# A helical minibinder on the strands of a homing endonuclease

The target is a homing endonuclease, or possibly one domain of it. The surface covered by the binder lies mostly near its N-terminus, where a helix runs into two strands joined by a loop, and where aromatic side chains sit among acidic ones.

Target sequence: MKPIPLEVLESVFYDPDTGEAHCDLGKIKRMADGFVYVHPRLGQFSLARVLWKLETGEDPGEFYIDHKDTDPFNNVFSNLRKASPSQNQHNKSLNKNNTSGVKGVYWCTRAKKWRGRILVGGKCVWSKNFTELEDAAREISRARAELHGEFSRDS

Starting binder, 69 residues: MTREEVREKVRALLEEVLAAGPDGEPPKSQAFARRFAQVLESRNMSRKFLEAFLDFVRRRIAELEAEAQ

Here is the predicted structure of the unmutated complex.
Amino acid sequence: MKPIPLEVLESVFYDPDTGEAHCDLGKIKRMADGFVYVHPRLGQFSLARVLWKLETGEDPGEFYIDHKDTDPFNNVFSNLRKASPSQNQHNKSLNKNNTSGVKGVYWCTRAKKWRGRILVGGKCVWSKNFTELEDAAREISRARAELHGEFSRDS
Amino acid sequence: MTREEVREKVRALLEEVLAAGPDGEPPKSQAFARRFAQVLESRNMSRKFLEAFLDFVRRRIAELEAEAQ
């Protein structure tokens, strides 16, 4: 992922207590999966990544910045967190029934929750819903280790 | 208003909030004003941006001061 240039940081101001952001050069566009800052020359950047670097001074680098409450438009700083590319794709796939990048975890659009399932011999032996992808990923990994630990071992 | 007139209006507003603060724990409006005074002084802003920035600063200061009441 491209680093956030100083020129972009200088074009945006941000209130971390309200999540409100404004820009001088370019635009902030509301997309289906969150806000995007569009620089006329440098292209597009995730607004959450721009705001993270503004507030922390740290470029997110290989990490994405996602939203703890799963509302991608809530950019209050306390709602932002660093996430691996796999975790961020799960959050960005809200309302999609695609694989989460975590085996056995998918977004359930009707329940508005992450659902984890483990099949053994074609039978569901574990199923649980979670509000947060991180919780689903953690719990399914733990459950999988307990259910499959006698056959396979991962940390 | 010219770009410089808008910039000075924003500066004067922020400085007024900073000057009026109490001796003890600063209110949230002062912390806000300190942050955005730094933004104002560190950046070259267009007139359009400064007008939006002025409206933003006015609104947020008023909200923060009302919360303190």

All structures here are computer models, and every effect on binding is predicted from them rather than measured.

In the starting model, the binder's second helix sets Phe36 against target residues Phe13 to Asp15, while Arg35 forms a salt bridge with target Glu55. In the following loop, Arg43 hydrogen-bonds to the backbone of target Leu9 and Val12, and Ser46 to target Asp24. The third helix lays Phe49, Phe53 and Phe56 around target Phe13, and pairs Arg59 and Arg60 with target Glu20 and Asp15, respectively.

Every substitution is in the binder. Each variant is compared with the parent sequence, the best design up to that point, and is carried forward only if it scores higher.

## Valine 39 to alanine, methionine 45 to lysine

Predicted affinity falls with this pair. In the parent, Val39 on the second helix grazes target Phe13, and Met45 in the loop grazes target Asp24. The variant has no reliable bound model. Both substitutions reduce hydrophobic character and may loosen the binder's own packing, but their effects cannot be separated.

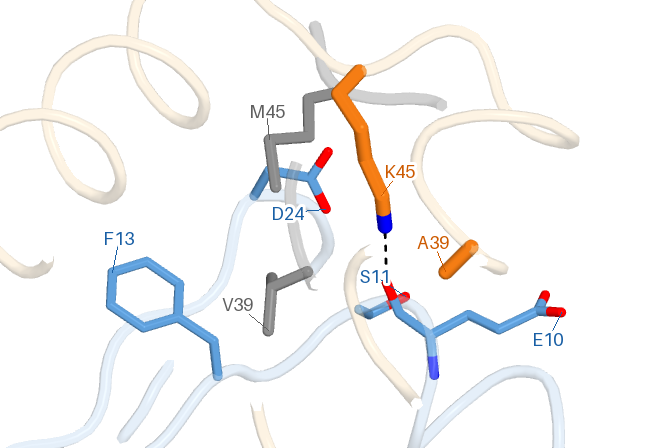
Substitutions to Ala39 and Lys45 near target Glu10, Ser11, Phe13 and Asp24, with old side chains gray, new ones orange and target residues blue. In every panel, a dashed line is a polar contact in that particular model; the text follows the consensus of the predictions, so the two can differ.

## Phenylalanine 56 to leucine

The leucine variant scores far below the parent. Phe56 lies across both target strands, contacting Phe13, Asp15, Glu20 and His22, whereas Leu56 yields no dependable complex. Leucine is still hydrophobic, so the likely loss is the broad, flat face of the ring.

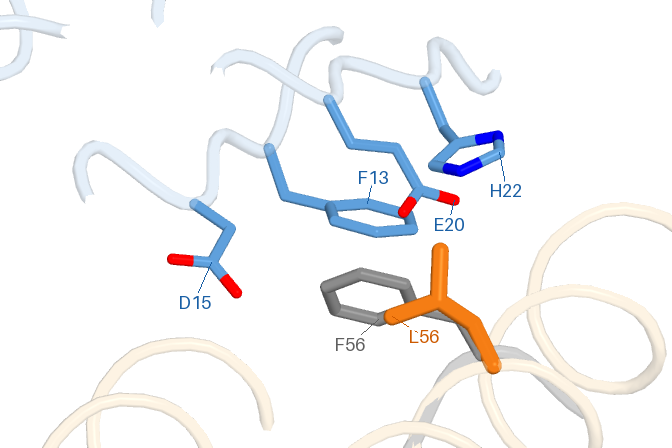
Phenylalanine 56 to leucine, overlaid on the parent pose, with target Phe13, Asp15, Glu20 and His22.

## Serine 46 to valine

Valine here is strongly disfavored by the calculation. Ser46 hydrogen-bonds to target Asp24 through both backbone and side chain. Valine has no hydroxyl to offer the carboxylate and adds branched bulk to the loop, which may be why the binder's placement becomes uncertain.

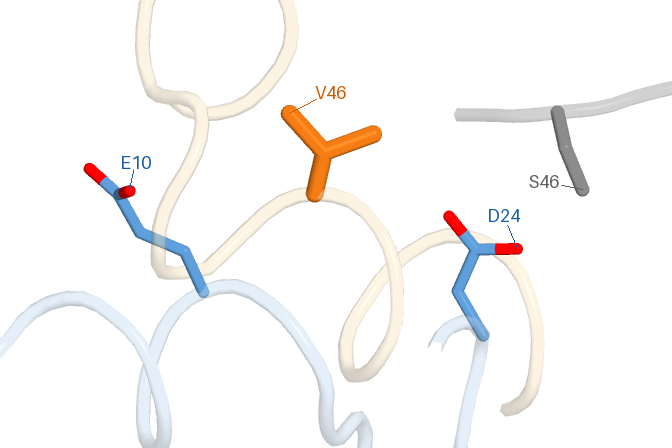
Serine 46 to valine, overlaid on the parent pose, with target Glu10 and Asp24.

## Phenylalanine 53 to tryptophan, arginine 59 to tyrosine

Together these third-helix substitutions lower predicted affinity sharply, and no clear binding mode emerges. Tryptophan may be too large for the space Phe53 fills beside target Phe13, and neutral tyrosine cannot reproduce the salt bridge from Arg59 to target Glu20. Either could be responsible.

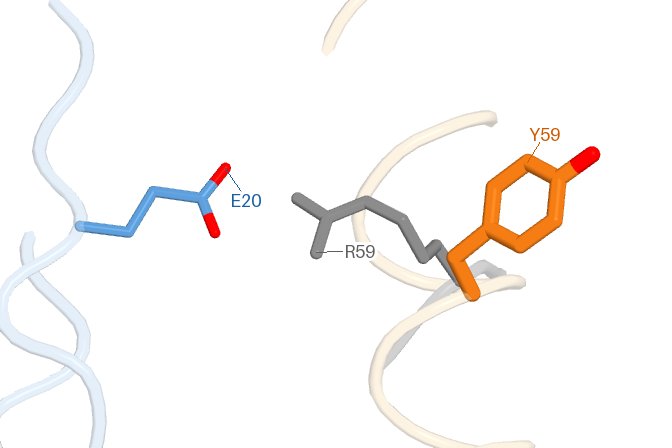
Arginine 59 to tyrosine, overlaid on the parent pose, with target Glu20.

## Phenylalanine 32 to methionine, phenylalanine 49 to asparagine

Replacing both rings puts the variant far below the parent, without a trustworthy pose. Phe32 only brushes target Asp15, while Phe49 rests against target Phe13, His22, Cys23 and Asp24. A small polar amide seems a poor filler for that broad site, although the methionine may also contribute.

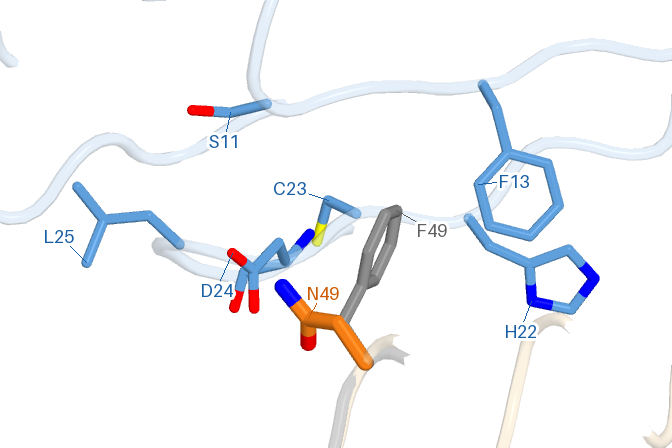
Phenylalanine 49 to asparagine, overlaid on the parent pose, with target Ser11, Phe13 and His22 through Leu25.

## Asparagine 44 to glutamate, phenylalanine 56 to isoleucine

Predicted affinity falls steeply for this combination, and the complex is poorly defined. Asn44 in the loop lightly touches target Asp24, so glutamate may bring like charges together. Isoleucine, like leucine, removes the ring that spans the target strands at position 56, which could be sufficient by itself.

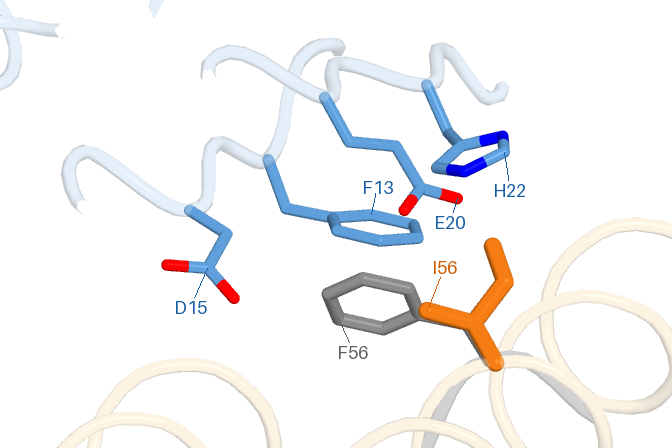
Phenylalanine 56 to isoleucine, overlaid on the parent pose, with target Phe13, Asp15, Glu20 and His22.

## Proline 26 to serine, phenylalanine 53 to methionine

The calculation disfavors this variant and cannot place it reliably. Pro26 has no lasting contact with the target, though serine could make its loop more flexible. Methionine gives up the ring-to-ring contact between Phe53 and target Phe13, the more direct of the two possible causes.

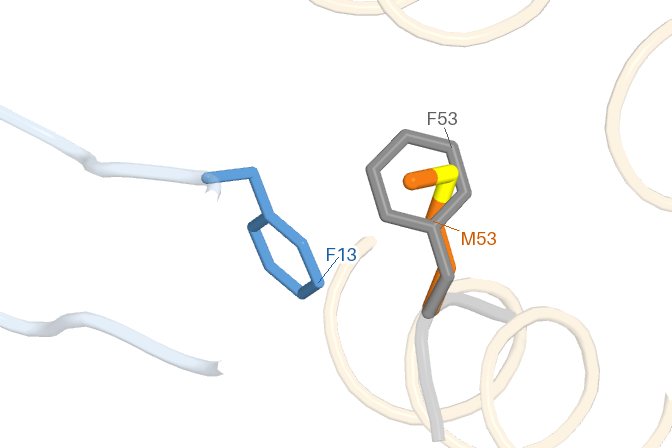
Phenylalanine 53 to methionine, overlaid on the parent pose, with target Phe13.

## Arginine 60 to leucine

This substitution alone brings a large fall in predicted affinity. Arg60, late in the third helix, forms a salt bridge with target Asp15 and leans on target Thr18. With leucine, no pose is well supported, suggesting that this polar edge needs the charge and reach of arginine.

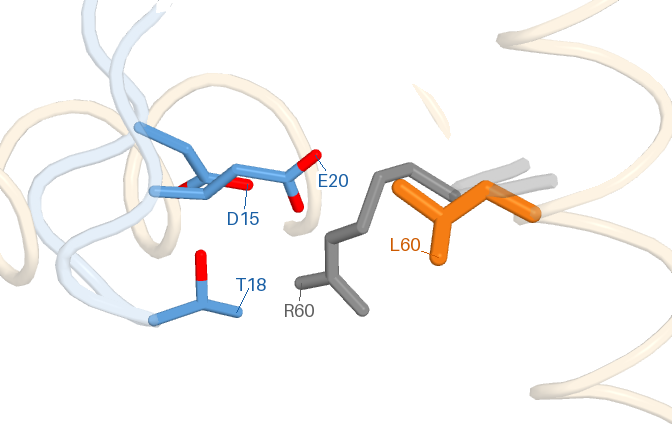
Arginine 60 to leucine, overlaid on the parent pose, with target Asp15, Thr18 and Glu20.

## Asparagine 44 to leucine, serine 46 to asparagine

The doubly substituted loop scores far below the parent and leaves the binding mode unresolved. Both original residues meet target Asp24, Asn44 glancingly and Ser46 through hydrogen bonds. Asparagine can also donate a hydrogen bond, so serine's short reach may matter as well as its polarity, though Leu44 confounds the comparison.

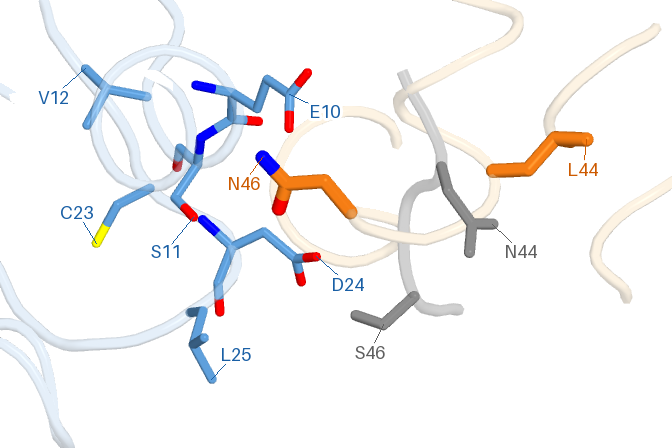
Substitutions to Leu44 and Asn46, overlaid on the parent pose, with target Glu10 through Val12 and Cys23 through Leu25.

## Alanine 52 to lysine, phenylalanine 56 to tyrosine

Predicted affinity rises with this pair, and the variant becomes the parent sequence. Ala52 made no persistent contact, but the longer Lys52 reaches from the third helix to hydrogen-bond with the backbone of target Cys23. Tyr56 keeps the ring's contacts with target Phe13, Asp15, Glu20 and His22, and adds hydrogen bonds to target Asp15 and Thr18. Its hydroxyl appears well suited to the polar rim of the site.

Elsewhere, Phe49 gains contact with target Ser11 and Val12, while Arg43 loses its packing against target Glu10. Since the substitutions arrive together, neither can be credited alone.

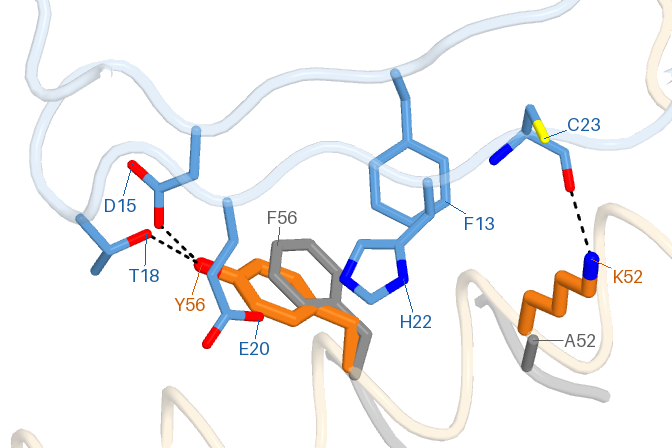
Substitutions to Lys52 and Tyr56, with target Phe13, Asp15, Thr18, Glu20, His22 and Cys23.

## Alanine 37 to methionine, phenylalanine 49 to leucine

Against the new parent, this variant is heavily disfavored and has no credible pose. Ala37, on the second helix, makes no regular target contact. Phe49 now covers target Ser11, Val12, Phe13, Cys23 and Asp24, probably more than leucine can span, although an effect of Met37 is not excluded.

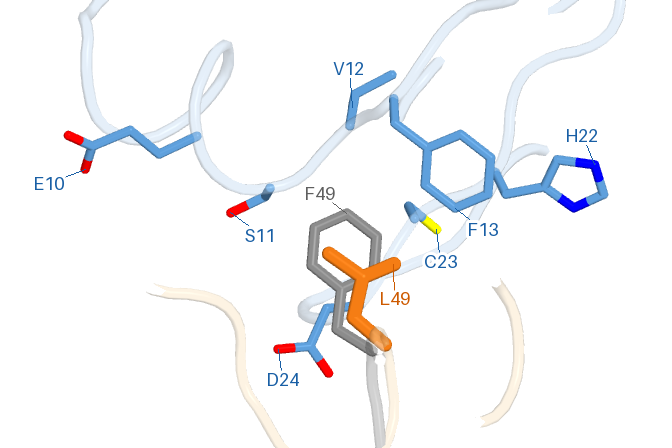
Phenylalanine 49 to leucine, overlaid on the parent pose, with target Glu10 through Phe13 and His22 through Asp24.

## Lysine 52 to glutamate, tyrosine 56 to phenylalanine

Predicted affinity drops a long way, and the docking becomes uncertain. Glutamate cannot donate lysine's hydrogen bond to the target Cys23 backbone, and it brings negative charge toward an acidic surface. Phenylalanine lacks the hydroxyl that engages target Asp15 and Thr18. The starting design docked with Phe56, which casts suspicion on Glu52 without isolating it.

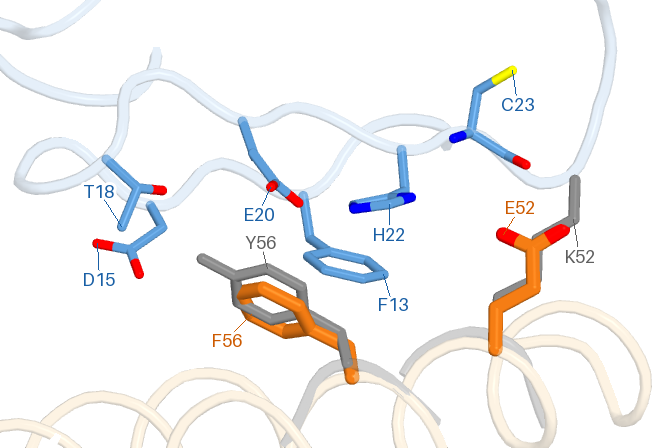
Substitutions to Glu52 and Phe56, overlaid on the parent pose, with target Phe13, Asp15, Thr18, Glu20, His22 and Cys23.

## Phenylalanine 53 to serine

The serine variant scores far below the parent and finds no convincing pose. Phe53 packs only against target Phe13, but a small polar replacement probably leaves a gap in the aromatic cluster around that residue.

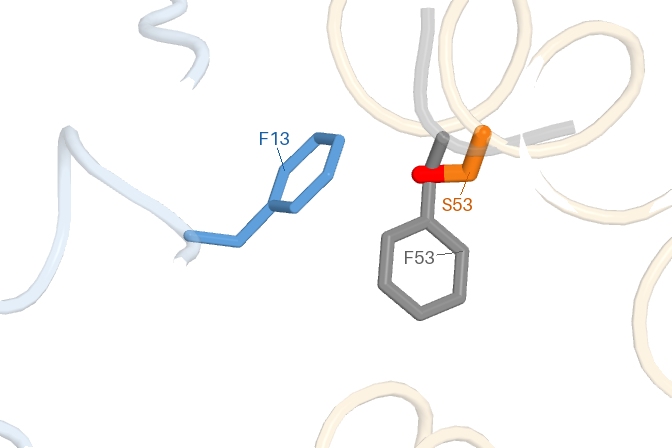
Phenylalanine 53 to serine, overlaid on the parent pose, with target Phe13.

## Tyrosine 56 to aspartate

Aspartate is strongly disfavored, with no reliable complex predicted. It removes both the ring lying on the target strands and the hydroxyl bonded to target Asp15 and Thr18. It would also place a carboxylate near target Asp15 and Glu20, where repulsion is likely.

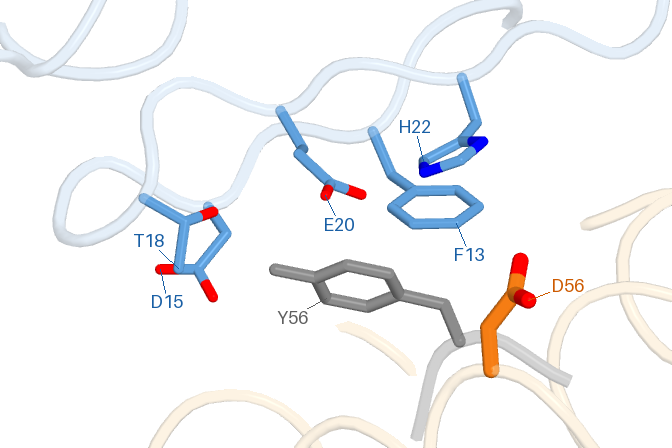
Tyrosine 56 to aspartate, overlaid on the parent pose, with target Phe13, Asp15, Thr18, Glu20 and His22.

## Phenylalanine 36 to tyrosine, phenylalanine 49 to histidine

These ring exchanges cause a large fall in predicted affinity and leave the pose in doubt. Phe36 packs against target Phe13 and Asp15, where an added hydroxyl may not fit. Histidine is smaller and more polar than Phe49, on another side of target Phe13. Keeping rings at both positions is evidently not enough.

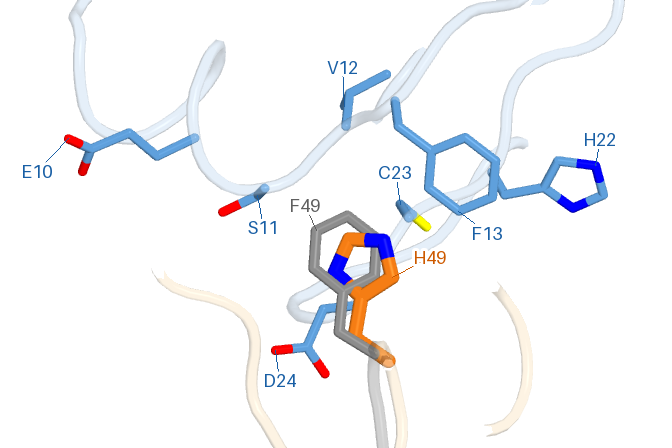
Phenylalanine 49 to histidine, overlaid on the parent pose, with target Glu10 through Phe13 and His22 through Asp24.

## Valine 39 to leucine

Predicted affinity rises sharply, and the leucine variant becomes the parent sequence. Val39 had no consistent target contact in the preceding model, and Leu39 only just reaches target Phe13. So slight a contact does not explain the gain. Leucine may stabilize the second helix, which suits it better than β-branched valine, or fill out the hydrophobic cluster.

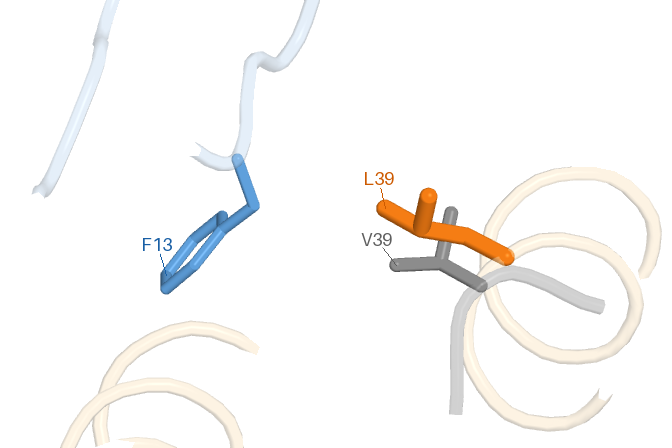
Valine 39 to leucine, with target Phe13.

## Phenylalanine 49 to leucine

On its own, this substitution scores far below the parent. The ring's contacts with target Ser11, Val12, Phe13, Cys23 and Asp24 give way to an ill-defined complex. With no accompanying change, the loss belongs to position 49, where hydrophobicity without the ring's size and shape appears insufficient.

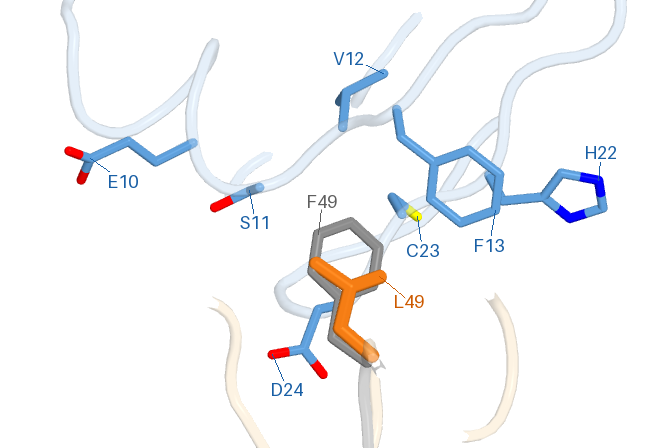
Phenylalanine 49 to leucine, overlaid on the parent pose, with target Glu10 through Phe13 and His22 through Asp24.

## Glutamine 38 to glutamate, phenylalanine 49 to leucine

The calculation strongly disfavors this pair. Position 38, on the second helix, stays clear of the target with either side chain. The binder docks in a shifted pose, in which Leu49 retains only target Phe13. Phe36 loses its contact with that residue, and Arg60 parts from target Asp15 and Thr18. The ring at position 49 may therefore help to hold the whole interface in register.

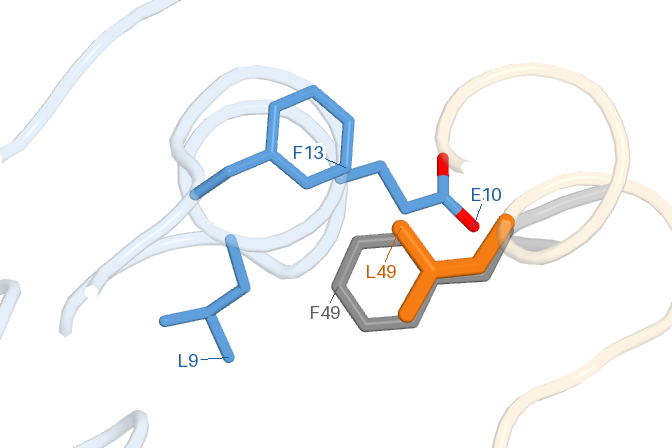
Phenylalanine 49 to leucine, with the parent overlaid on the variant's pose, beside target Leu9, Glu10 and Phe13.

## Phenylalanine 53 to methionine

Methionine at this position lowers predicted affinity greatly. Met53 still packs against target Phe13, as Phe53 does, so the contacts alone do not account for the fall. A flexible chain may support the cluster less well than a rigid ring.

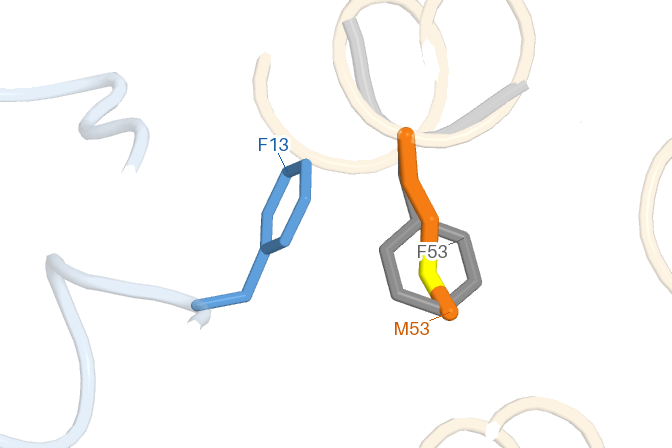
Phenylalanine 53 to methionine, with target Phe13.

## What the target asks of a binder

The best design carries valine 39 to leucine, alanine 52 to lysine and phenylalanine 56 to tyrosine. It scores far above the starting design, and its interface is modelled with confidence.

Final binder: MTREEVREKVRALLEEVLAAGPDGEPPKSQAFARRFAQLLESRNMSRKFLEKFLDYVRRRIAELEAEAQ

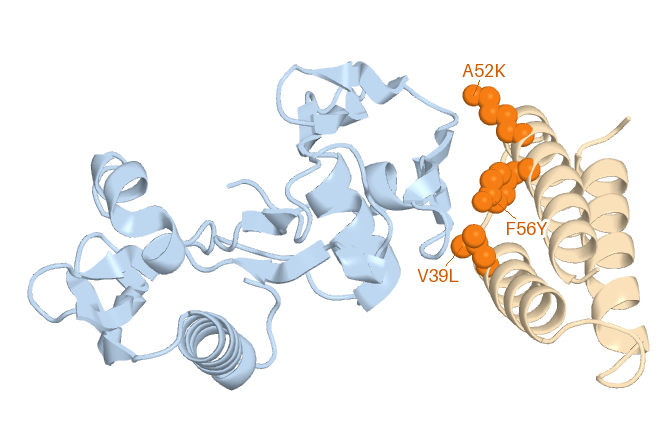
The final complex, with the target pale blue, the binder pale orange and side chains that differ from the start as orange spheres.

The predictions favor an aromatic cluster around target Phe13, made of phenylalanines at binder positions 36, 49 and 53 and tyrosine at 56, with leucine at 39 on its edge. The evidence from single substitutions is clearest at 49, 53 and 56, while Phe36 was changed only in combination.

Around the cluster, they favor hydrogen-bond donors and positive charges. Ser46 meets target Asp24, Arg60 pairs with target Asp15, and Lys52 and the Tyr56 hydroxyl, favored as a pair, reach the target's Cys23 backbone and its Asp15 and Thr18, respectively. Arg35, Arg43 and Arg59 keep their links to target Glu55, the Leu9 and Val12 backbone, and Glu20, though none was tested alone.

The calculations argue against exchanging the central rings for aliphatic or small polar side chains, against hydrophobic replacements for Ser46 or Arg60, and against acidic residues facing this already acidic surface.